# Reading an arginine and a greasy patch: a binder for an Enterobacterales response regulator

What should a binder do with an arginine that sits close to a patch of greasy side chains? The target here is a two-component system response regulator protein from Enterobacterales, a member of the family bacteria use to turn a sensed signal into a response; the sequence may be only one of its domains. The binder is a 93-residue minibinder.

Target sequence: MRRCVAGAARRRTAGAGSGGINPREREVFDLLVKGDSVKEIAFKLDLSHKTVHVHRANVLGKLQCHSTIELVHFALDHQLLTGH

Starting binder sequence: NRRIRRVLRKIRRAARRIERSPMMSPLARRLLRFILRRVARIRRRGPGMSPERRLAQLQRLYNAAKLLLQGLREEGEAEARRRGLPPNAFSPQ

Co-folded model of the target and the binder:
């Protein structure tokens, strides 16, 4: 938990959340931060549940988050840092 | 503003569901409190915040609340699997 917040925010930098995240993973990330479930994401992107799970795991790993709750912390920090 | 009132109702509904979640945790409680404090700050008139900007920020906070609910649901599904129970045994609803 503490590692995700510090590592993700610092190492990946604000606004660079798409760095290292491919376009399909980015689509999954955008829907994740909107609060969509795996089922809803699979439906919207025309993907299998397994494929969505893989993309979600990859996104969480690249952000060094171990859970969706840790992703909430990242999303709130990201929203605070995207203002220019 | 009807759109602002609508999103505020959605946030309040989500917050109630989070508060009643079987998987509530100290982290989840802290994140919910942060969301609600930010909502209260936006509702107070701040200089330079247009209704459009206020709505956009409230929408982001609503998205954060929905994501928190999804995370609590996922924690509940994992707990149910560990116990051999139906997946929704610990769902927020």
């Amino acid at each position: 938990m503490r590692r995700c917040v510090a590592g993700a925010a610092r190492r990946r930098t604000a606004g660079a959340g798409s760095g290292g995240i491919n376009p399909r993973e980015r689509e999954v990330f955008d829907l994740l931060v909107k609060g969509d479930s795996v089922k809803e994401i699979a439906f919207k992107l025309d993907l299998s549940h397994k494929t969505v799970h893989v993309h979600r795991a990859n996104v969480l790993g690249k952000l060094q988050c171990h859970s969706t709750i840790e992703l909430v912390h990242f999303a709130l920090d990201h929203q605070l840092l995207t203002g220019h | 503003n009807r759109r602002i009132r609508r999103v505020l109702r959605k946030i309040r509904r989500a917050a109630r569901r989070i508060e009643r979640s079987p998987m509530m945790s100290p982290l989840a409680r802290r994140l919910l409190r942060f969301i609600l404090r930010r909502v209260a700050r936006i509702r107070r008139r701040g200089p330079g915040m247009s209704p459009e900007r206020r709505l956009a920020q409230l929408q982001r906070l609503y998205n954060a609340a929905k994501l928190l609910l999804q995370g609590l649901r996922e924690e509940g599904e994992a707990e149910a699997r560990r116990r051999g129970l139906p997946p929704n045994a610990f769902s927020p609803q």

The arginine is the target's R56, and in the starting model the binder's E74 meets it with a salt bridge and also hydrogen-bonds to the target's T68. Nearby, the target offers I69, L71, V72 and L76, with H73 among them. Two binder helices cover this surface. Helix 2 brings L27, L31, F34 and I35; helix 3 brings R60, N63, A64, K66, L67, L68, L72 and E74. Every structure and every outcome below is computed, not measured at a bench.

Each step changes one or two binder residues in the best design so far, called the reference. Before reading on at each question, make a guess.

## Helix 3 beside K34, Q79 and R56

What if two polar side chains facing the target's K34 become greasy? The edits are N63L and K66M. In the reference, the binder's N63 lies against K34, and K66 hydrogen-bonds to K34's backbone. The modelled interaction gets much weaker, and the reference stays as it was. The model no longer places the binder reliably, so no new contacts can be read. Perhaps greasy side chains suit the surroundings of a charged lysine poorly, though the pair can't be separated here.

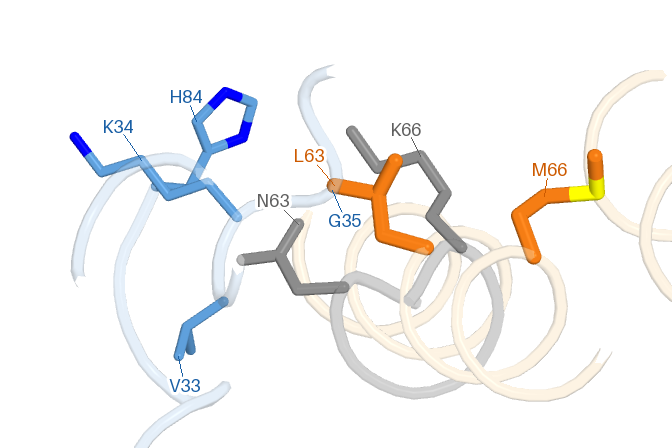
Close-up of N63L and K66M near the target's V33, K34, G35 and H84, with the old side chains gray, the new ones orange and the target's residues blue. Only one of the repeated predictions is pictured each time, with dashes for its possible hydrogen bonds; the description keeps to bonds found in a majority of the models.

Does the same helix accept grease next to the target's Q79? The edits are R60L and G71M. R60 packs against Q79 and hydrogen-bonds to it, while G71 only grazes the target's T68 and I69. A large predicted loss follows, and the reference is kept. Again the binder has no dependable placement. Leucine can't replace arginine's hydrogen bond, which may contribute, but G71M changed at the same time.

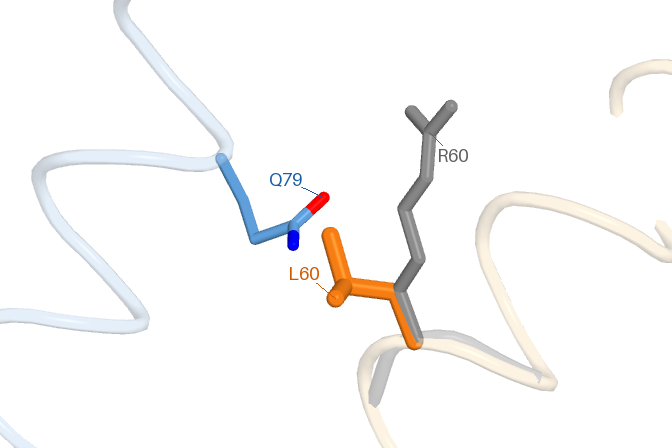
Close-up of R60L near the target's Q79, with the variant laid onto the earlier design's pose.

And the partner of that arginine? The edits are E74L and E75M. E74 holds the salt bridge with the target's R56 and the hydrogen bond to T68; E75 has only slight contact with S67 and I69. The modelled interaction weakens greatly, so the reference doesn't move. The predicted complex loses its definition. A likely contributor is the lost negative charge opposite R56, since leucine has none to offer.

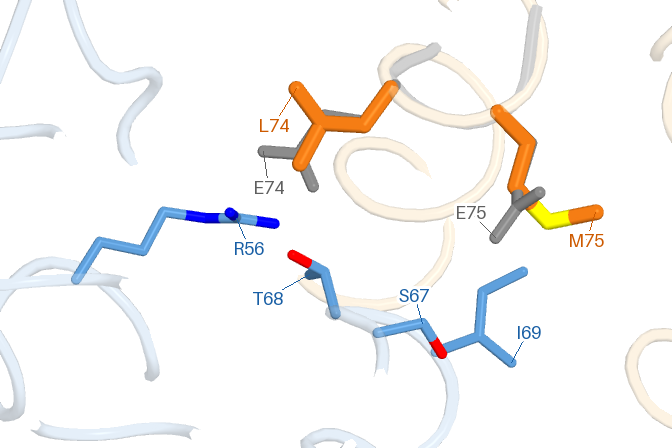
Close-up of E74L and E75M near the target's R56, S67, T68 and I69, with the variant laid onto the earlier design's pose.

## Helix 2 at H73 and I69, helix 3 at K34

How much does a leucine beside the target's H73 matter? The edit is L31A, and L31 packs on V72 and H73. There is a predicted loss, plain but not drastic, and the reference remains. A31 merely skims V72, H73 and L76. L27 picks up packing on E70 and H73, and A28 on I69, but on helix 3 R60 loses its packing on Q79, L67 on L71 and L68 on V72. The smaller side chain probably fills less space, and the gains nearby don't make up for it.

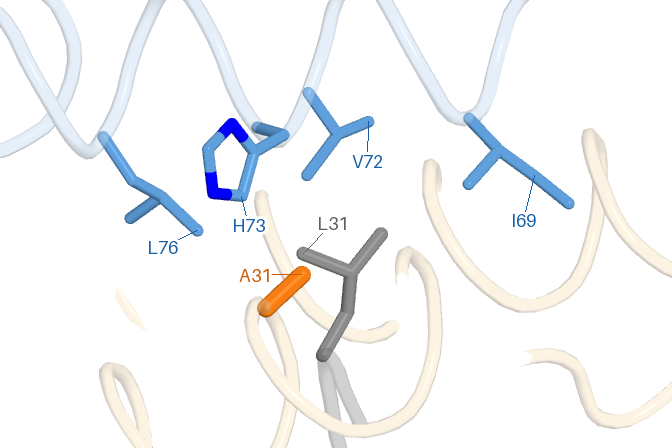
Close-up of L31A near the target's I69, V72, H73 and L76.

Can N63 alone become greasy, with K66 left in place? The edit is N63L, at the residue resting on the target's K34. The modelled interaction again gets much weaker, and the reference holds. No trustworthy arrangement of the complex emerges. This time a single edit is responsible, which supports the idea that a polar side chain suits this spot beside K34 better than leucine.

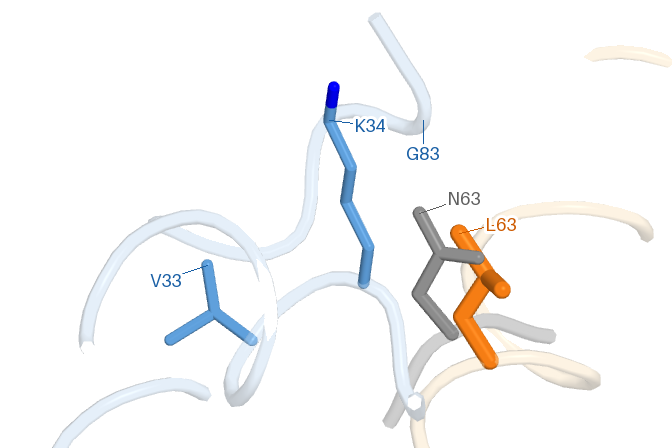
Close-up of N63L near the target's V33, K34 and G83.

Would a positive charge work at the start of helix 2? The edit is L27R, where L27 packs on the target's M1 and I69. The prediction is essentially level, and the reference is retained. R27 still packs on I69, gives up M1 and forms a salt bridge with the target's E70, while E75 now packs on I69. The opposite charges of R27 and E70 plausibly compensate for the lost greasy contact.

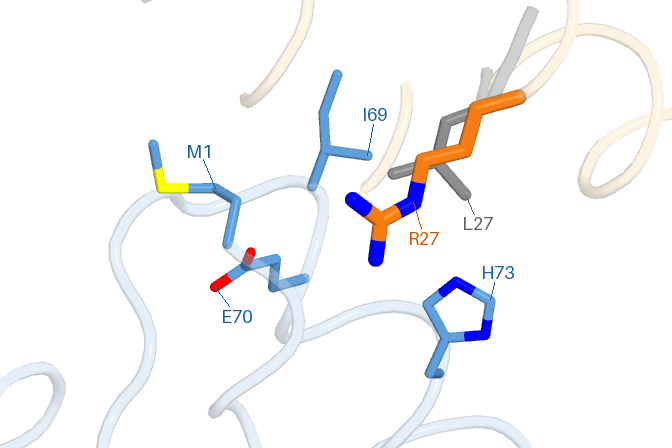
Close-up of L27R near the target's M1, I69, E70 and H73.

What if K66, the residue bonded to K34's backbone, becomes aromatic? The edit is K66Y. A large predicted loss results, and the reference stands. The binder's position is too uncertain to read contacts from. Tyrosine swaps a flexible, charged chain for a bulky, uncharged ring, which may not fit here.

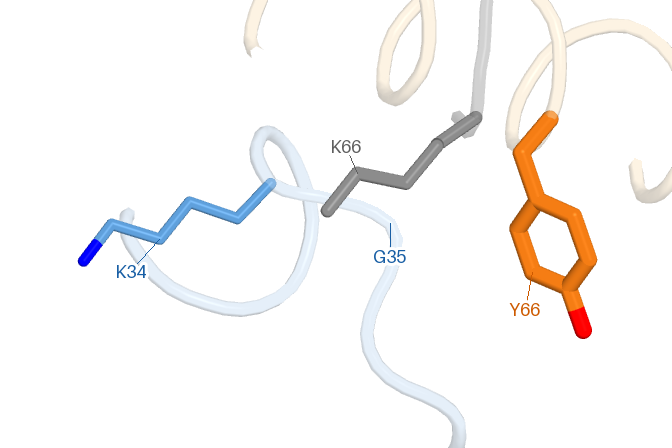
Close-up of K66Y near the target's K34 and G35.

## The leucines of helix 3

How tolerant is the greasy side of helix 3? The edits are L68P and L72Y. L68 packs on the target's I69 and V72, and L72 on I69. The modelled interaction gets far weaker, with no change to the reference. The complex is no longer confidently predicted. Proline fits poorly in the middle of a helix, so it is an obvious suspect, but L72Y came with it.

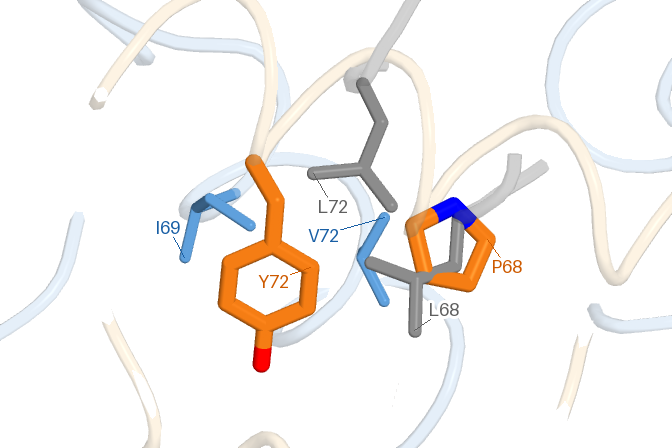
Close-up of L68P and L72Y near the target's I69 and V72.

Could a larger side chain do better where L67 packs on the target's T68, L71 and V72? The edit is L67Y. It brings another large predicted loss, and the reference carries on. The model can't settle on a binding arrangement. Tyrosine is bigger and more polar than leucine, and either property could be at odds with this mostly greasy spot.

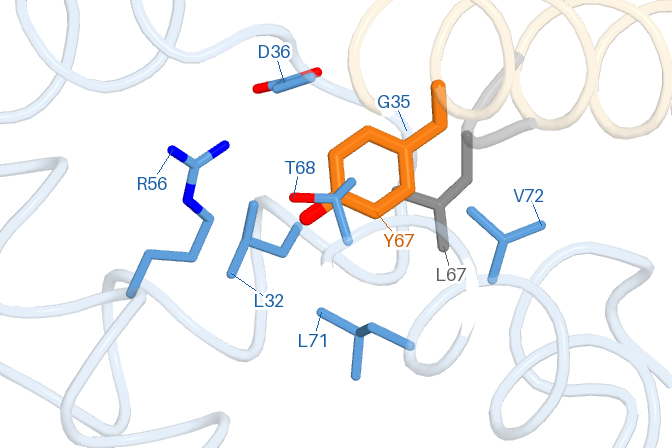
Close-up of L67Y near the target's L32, G35, D36, R56, T68, L71 and V72.

## The G35 and D36 loop, and the far end at H84

What if R60 gives up its charge but remains polar, while a neighbour of the target's loop gets shorter? The edits are R60Q and Q70N. R60 packs on and hydrogen-bonds to Q79; Q70 has only a faint contact with S37. The modelled interaction gets much stronger, and both edits enter the reference. Q60 keeps its packing on Q79 without the hydrogen bond, and N70 hydrogen-bonds to the backbone of G35 and D36. Elsewhere, Q57 now packs on H84, and E74 on R56 and T68. The new polar contacts at the loop are a reasonable explanation, but the two edits aren't tested apart.

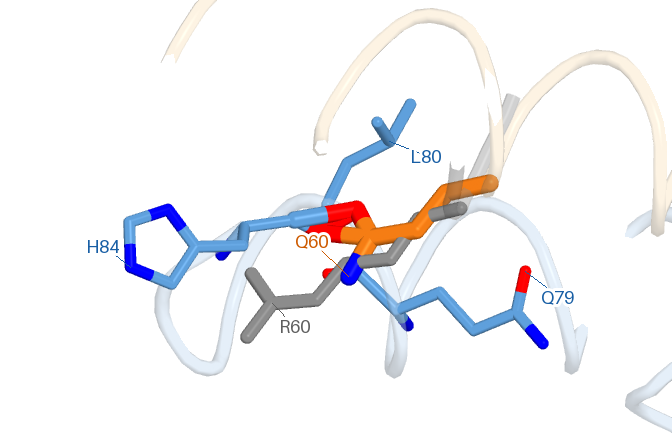
Close-up of R60Q near the target's Q79, L80 and H84.

With that reference, can helix 2 trade a greasy residue for a polar one and gain a ring nearby? The edits are L27N and L31F. L27 packs on I69, and L31 on V72 and H73. A large predicted loss follows, and the reference is unchanged. F31 packs on I69, V72 and H73, but N27 has no lasting contact. I35 loses L76, Q57 loses H84, and E74 loses its packing on T68. Asparagine is short and polar, a poor substitute for leucine against I69, though F31 may share the blame.

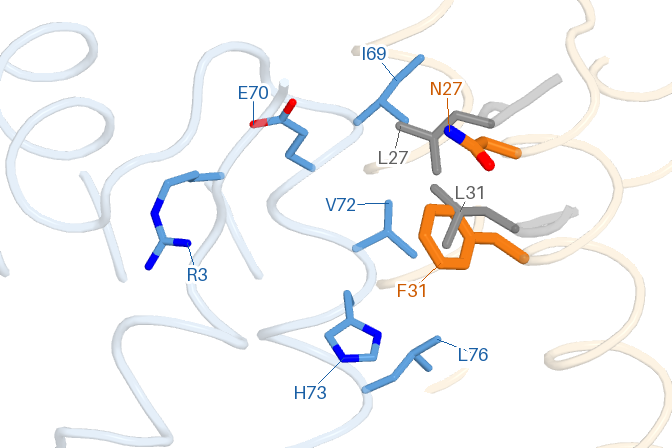
Close-up of L31F and L27N near the target's R3, I69, E70, V72, H73 and L76.

What does a negative charge do near the target's loop? The edits are Q57N and K66D. Q57 packs on H84, and K66 on G35. The modelled interaction weakens severely, and the reference persists. The binder can't be placed with confidence. K66D reverses the charge and shortens the side chain, a plausible cause, although Q57N is mixed in.

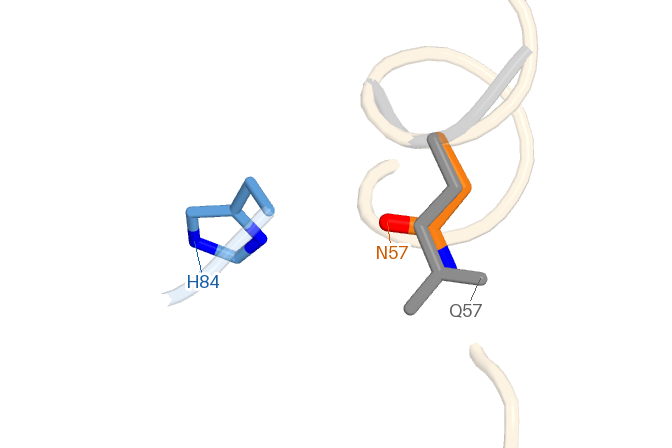
Close-up of Q57N near the target's H84, with the variant laid onto the earlier design's pose.

Does tyrosine at 72 fare differently in other company? The edits are L72Y and E75P. L72 packs on I69, and E75 lightly touches S67 and I69. The prediction drops sharply, leaving the reference in place. No clear pose survives. A proline within the helix is again a likely disturbance, so the tyrosine can't be judged alone.

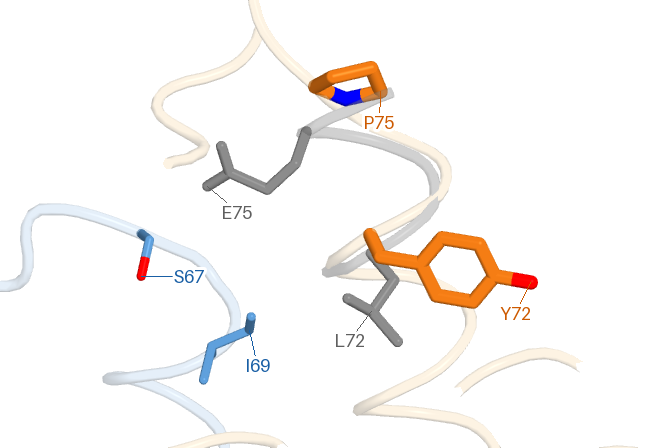
Close-up of L72Y and E75P near the target's S67 and I69.

How much depends on Q57's contact with H84? The edit is Q57L. There is next to no difference in the modelled interaction, and the reference stays. L57 has no steady contact with the target. If the contact can vanish at no clear cost, it probably contributes little.

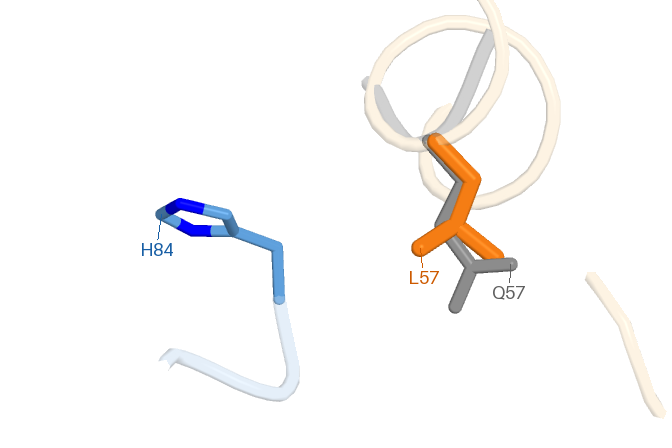
Close-up of Q57L near the target's H84.

## Helix 2 and the greasy seam

Is L31A, tried earlier, worth the same now that Q60 and N70 are present? L31 still packs on V72 and H73. This time there is a plain predicted gain, and L31A joins R60Q and Q70N in the reference. A31 packs on H73, L27 packs on H73 and makes a backbone hydrogen bond to it, and A28 packs on I69; only E74's packing on T68 is lost. The smaller alanine may let its neighbours come closer, and here the helix 3 packing that suffered the first time holds.

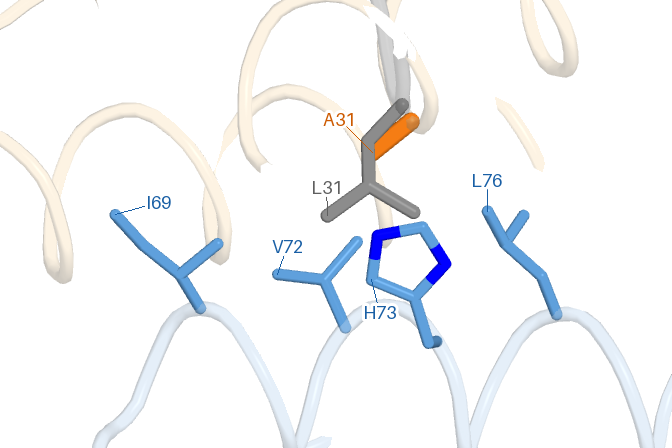
Close-up of L31A near the target's I69, V72, H73 and L76.

Can the helix 3 leucines turn polar? The edits are L61Q and L67N. L61 hardly reaches L76 and Q79, while L67 packs on T68, L71 and V72. A heavy predicted loss follows, and the reference is kept. The complex becomes ill-defined. Polar asparagine in place of L67 beside L71 and V72 is the likelier problem, but the edits are not separated.

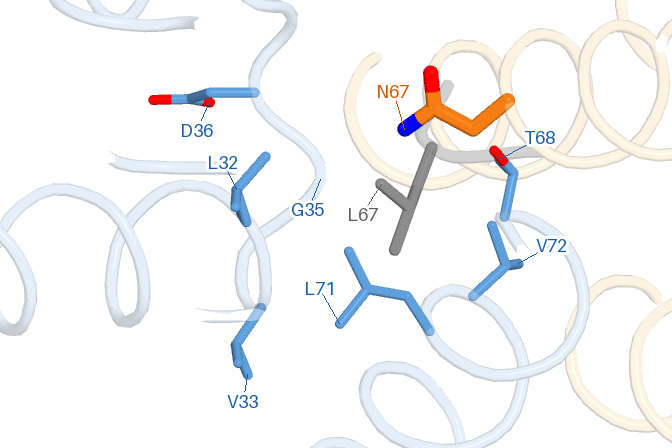
Close-up of L67N near the target's L32, V33, G35, D36, T68, L71 and V72.

What about grease at 60 together with a negative charge at 72? The edits are Q60L and L72E. Q60 only brushes Q79, and L72 packs on I69. The modelled interaction gets weaker, moderately so, and the reference remains. L60 touches Q79 as lightly as before, E72 merely grazes I69, and L27 adds packing on E70. A charged side chain is a poor match for greasy I69, which may explain the loss.

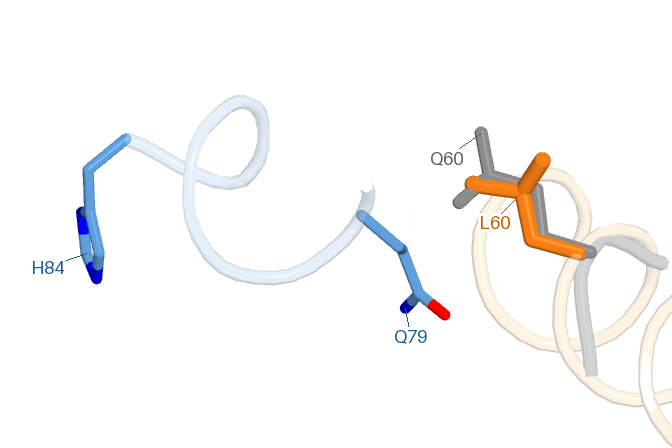
Close-up of Q60L near the target's Q79 and H84.

Finally for this seam, can a ring at 27 pair with a slimmer residue at 72? The edits are L27F and L72V. L27 packs on I69 and H73 and has its backbone hydrogen bond to H73; L72 packs on I69. The predicted loss is large, and the reference is untouched. F27 actually contacts more, namely M1, I69, E70 and H73, and keeps the backbone bond. V72 barely meets I69, E75 packs there instead, and E74 loses its packing on R56. These contacts don't fully explain so large a drop.

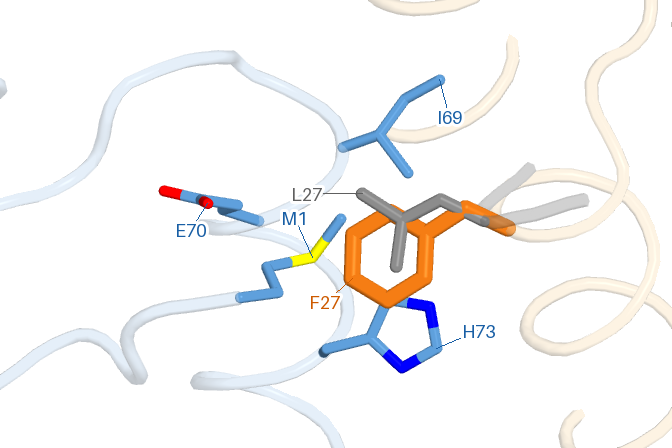
Close-up of L27F near the target's M1, I69, E70 and H73.

The best design overall is therefore the starting binder with L31A, R60Q and Q70N, and its modelled interaction is much stronger than the start's.

Final binder sequence: NRRIRRVLRKIRRAARRIERSPMMSPLARRALRFILRRVARIRRRGPGMSPERRLAQLQQLYNAAKLLLNGLREEGEAEARRRGLPPNAFSPQ

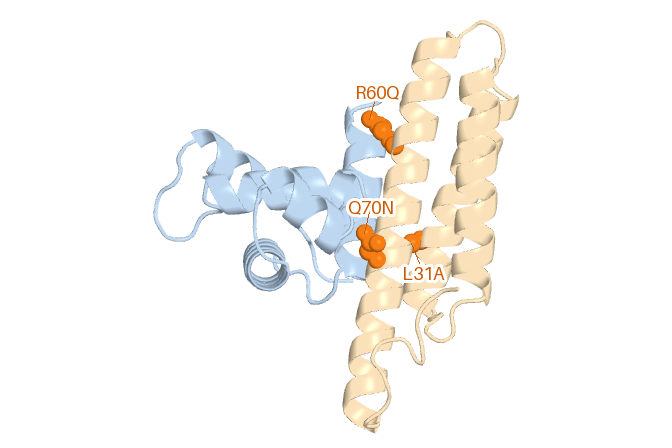
The whole final complex, with the target pale blue, the binder pale orange and the side chains that differ from the start shown as orange spheres.

## What this target wants from a binder

The predictions favor a greasy core with polar contacts around it. On helix 3, L67 faces the target's T68, L71 and V72, and leucine is preferred there: tyrosine alone costs a great deal, and asparagine does too in company. L68 and L72 cover I69, with L68 also on V72. Their replacements all do worse, but always alongside another edit, so keeping leucine is sensible rather than proven.

On helix 2, F34 and I35 pack on L76 and were never changed. Position 31 depends on its surroundings: alanine hurts in the starting design and helps once Q60 and N70 are in place. Position 27 accepts leucine or, in the starting design, an arginine that can pair with E70. Asparagine and phenylalanine appear there only in losing pairs.

Around the core, polarity matters. Keep N63 beside K34, since leucine alone is heavily penalized. Keep K66, which hydrogen-bonds to K34's backbone and packs on G35; tyrosine alone fails there, and methionine and aspartate fail in pairs. Asparagine at 70 reaches the backbone of G35 and D36, and glutamine at 60 accompanies it in the large predicted gain, with the credit shared. E74 answers R56 with its negative charge and also hydrogen-bonds to T68; its one replacement, made together with E75M, does far worse.

What is best avoided? Grease beside K34, polar or oversized side chains at L67, and, more tentatively, prolines within helix 3. Position 57, facing H84, seems freer, as leucine there changes almost nothing.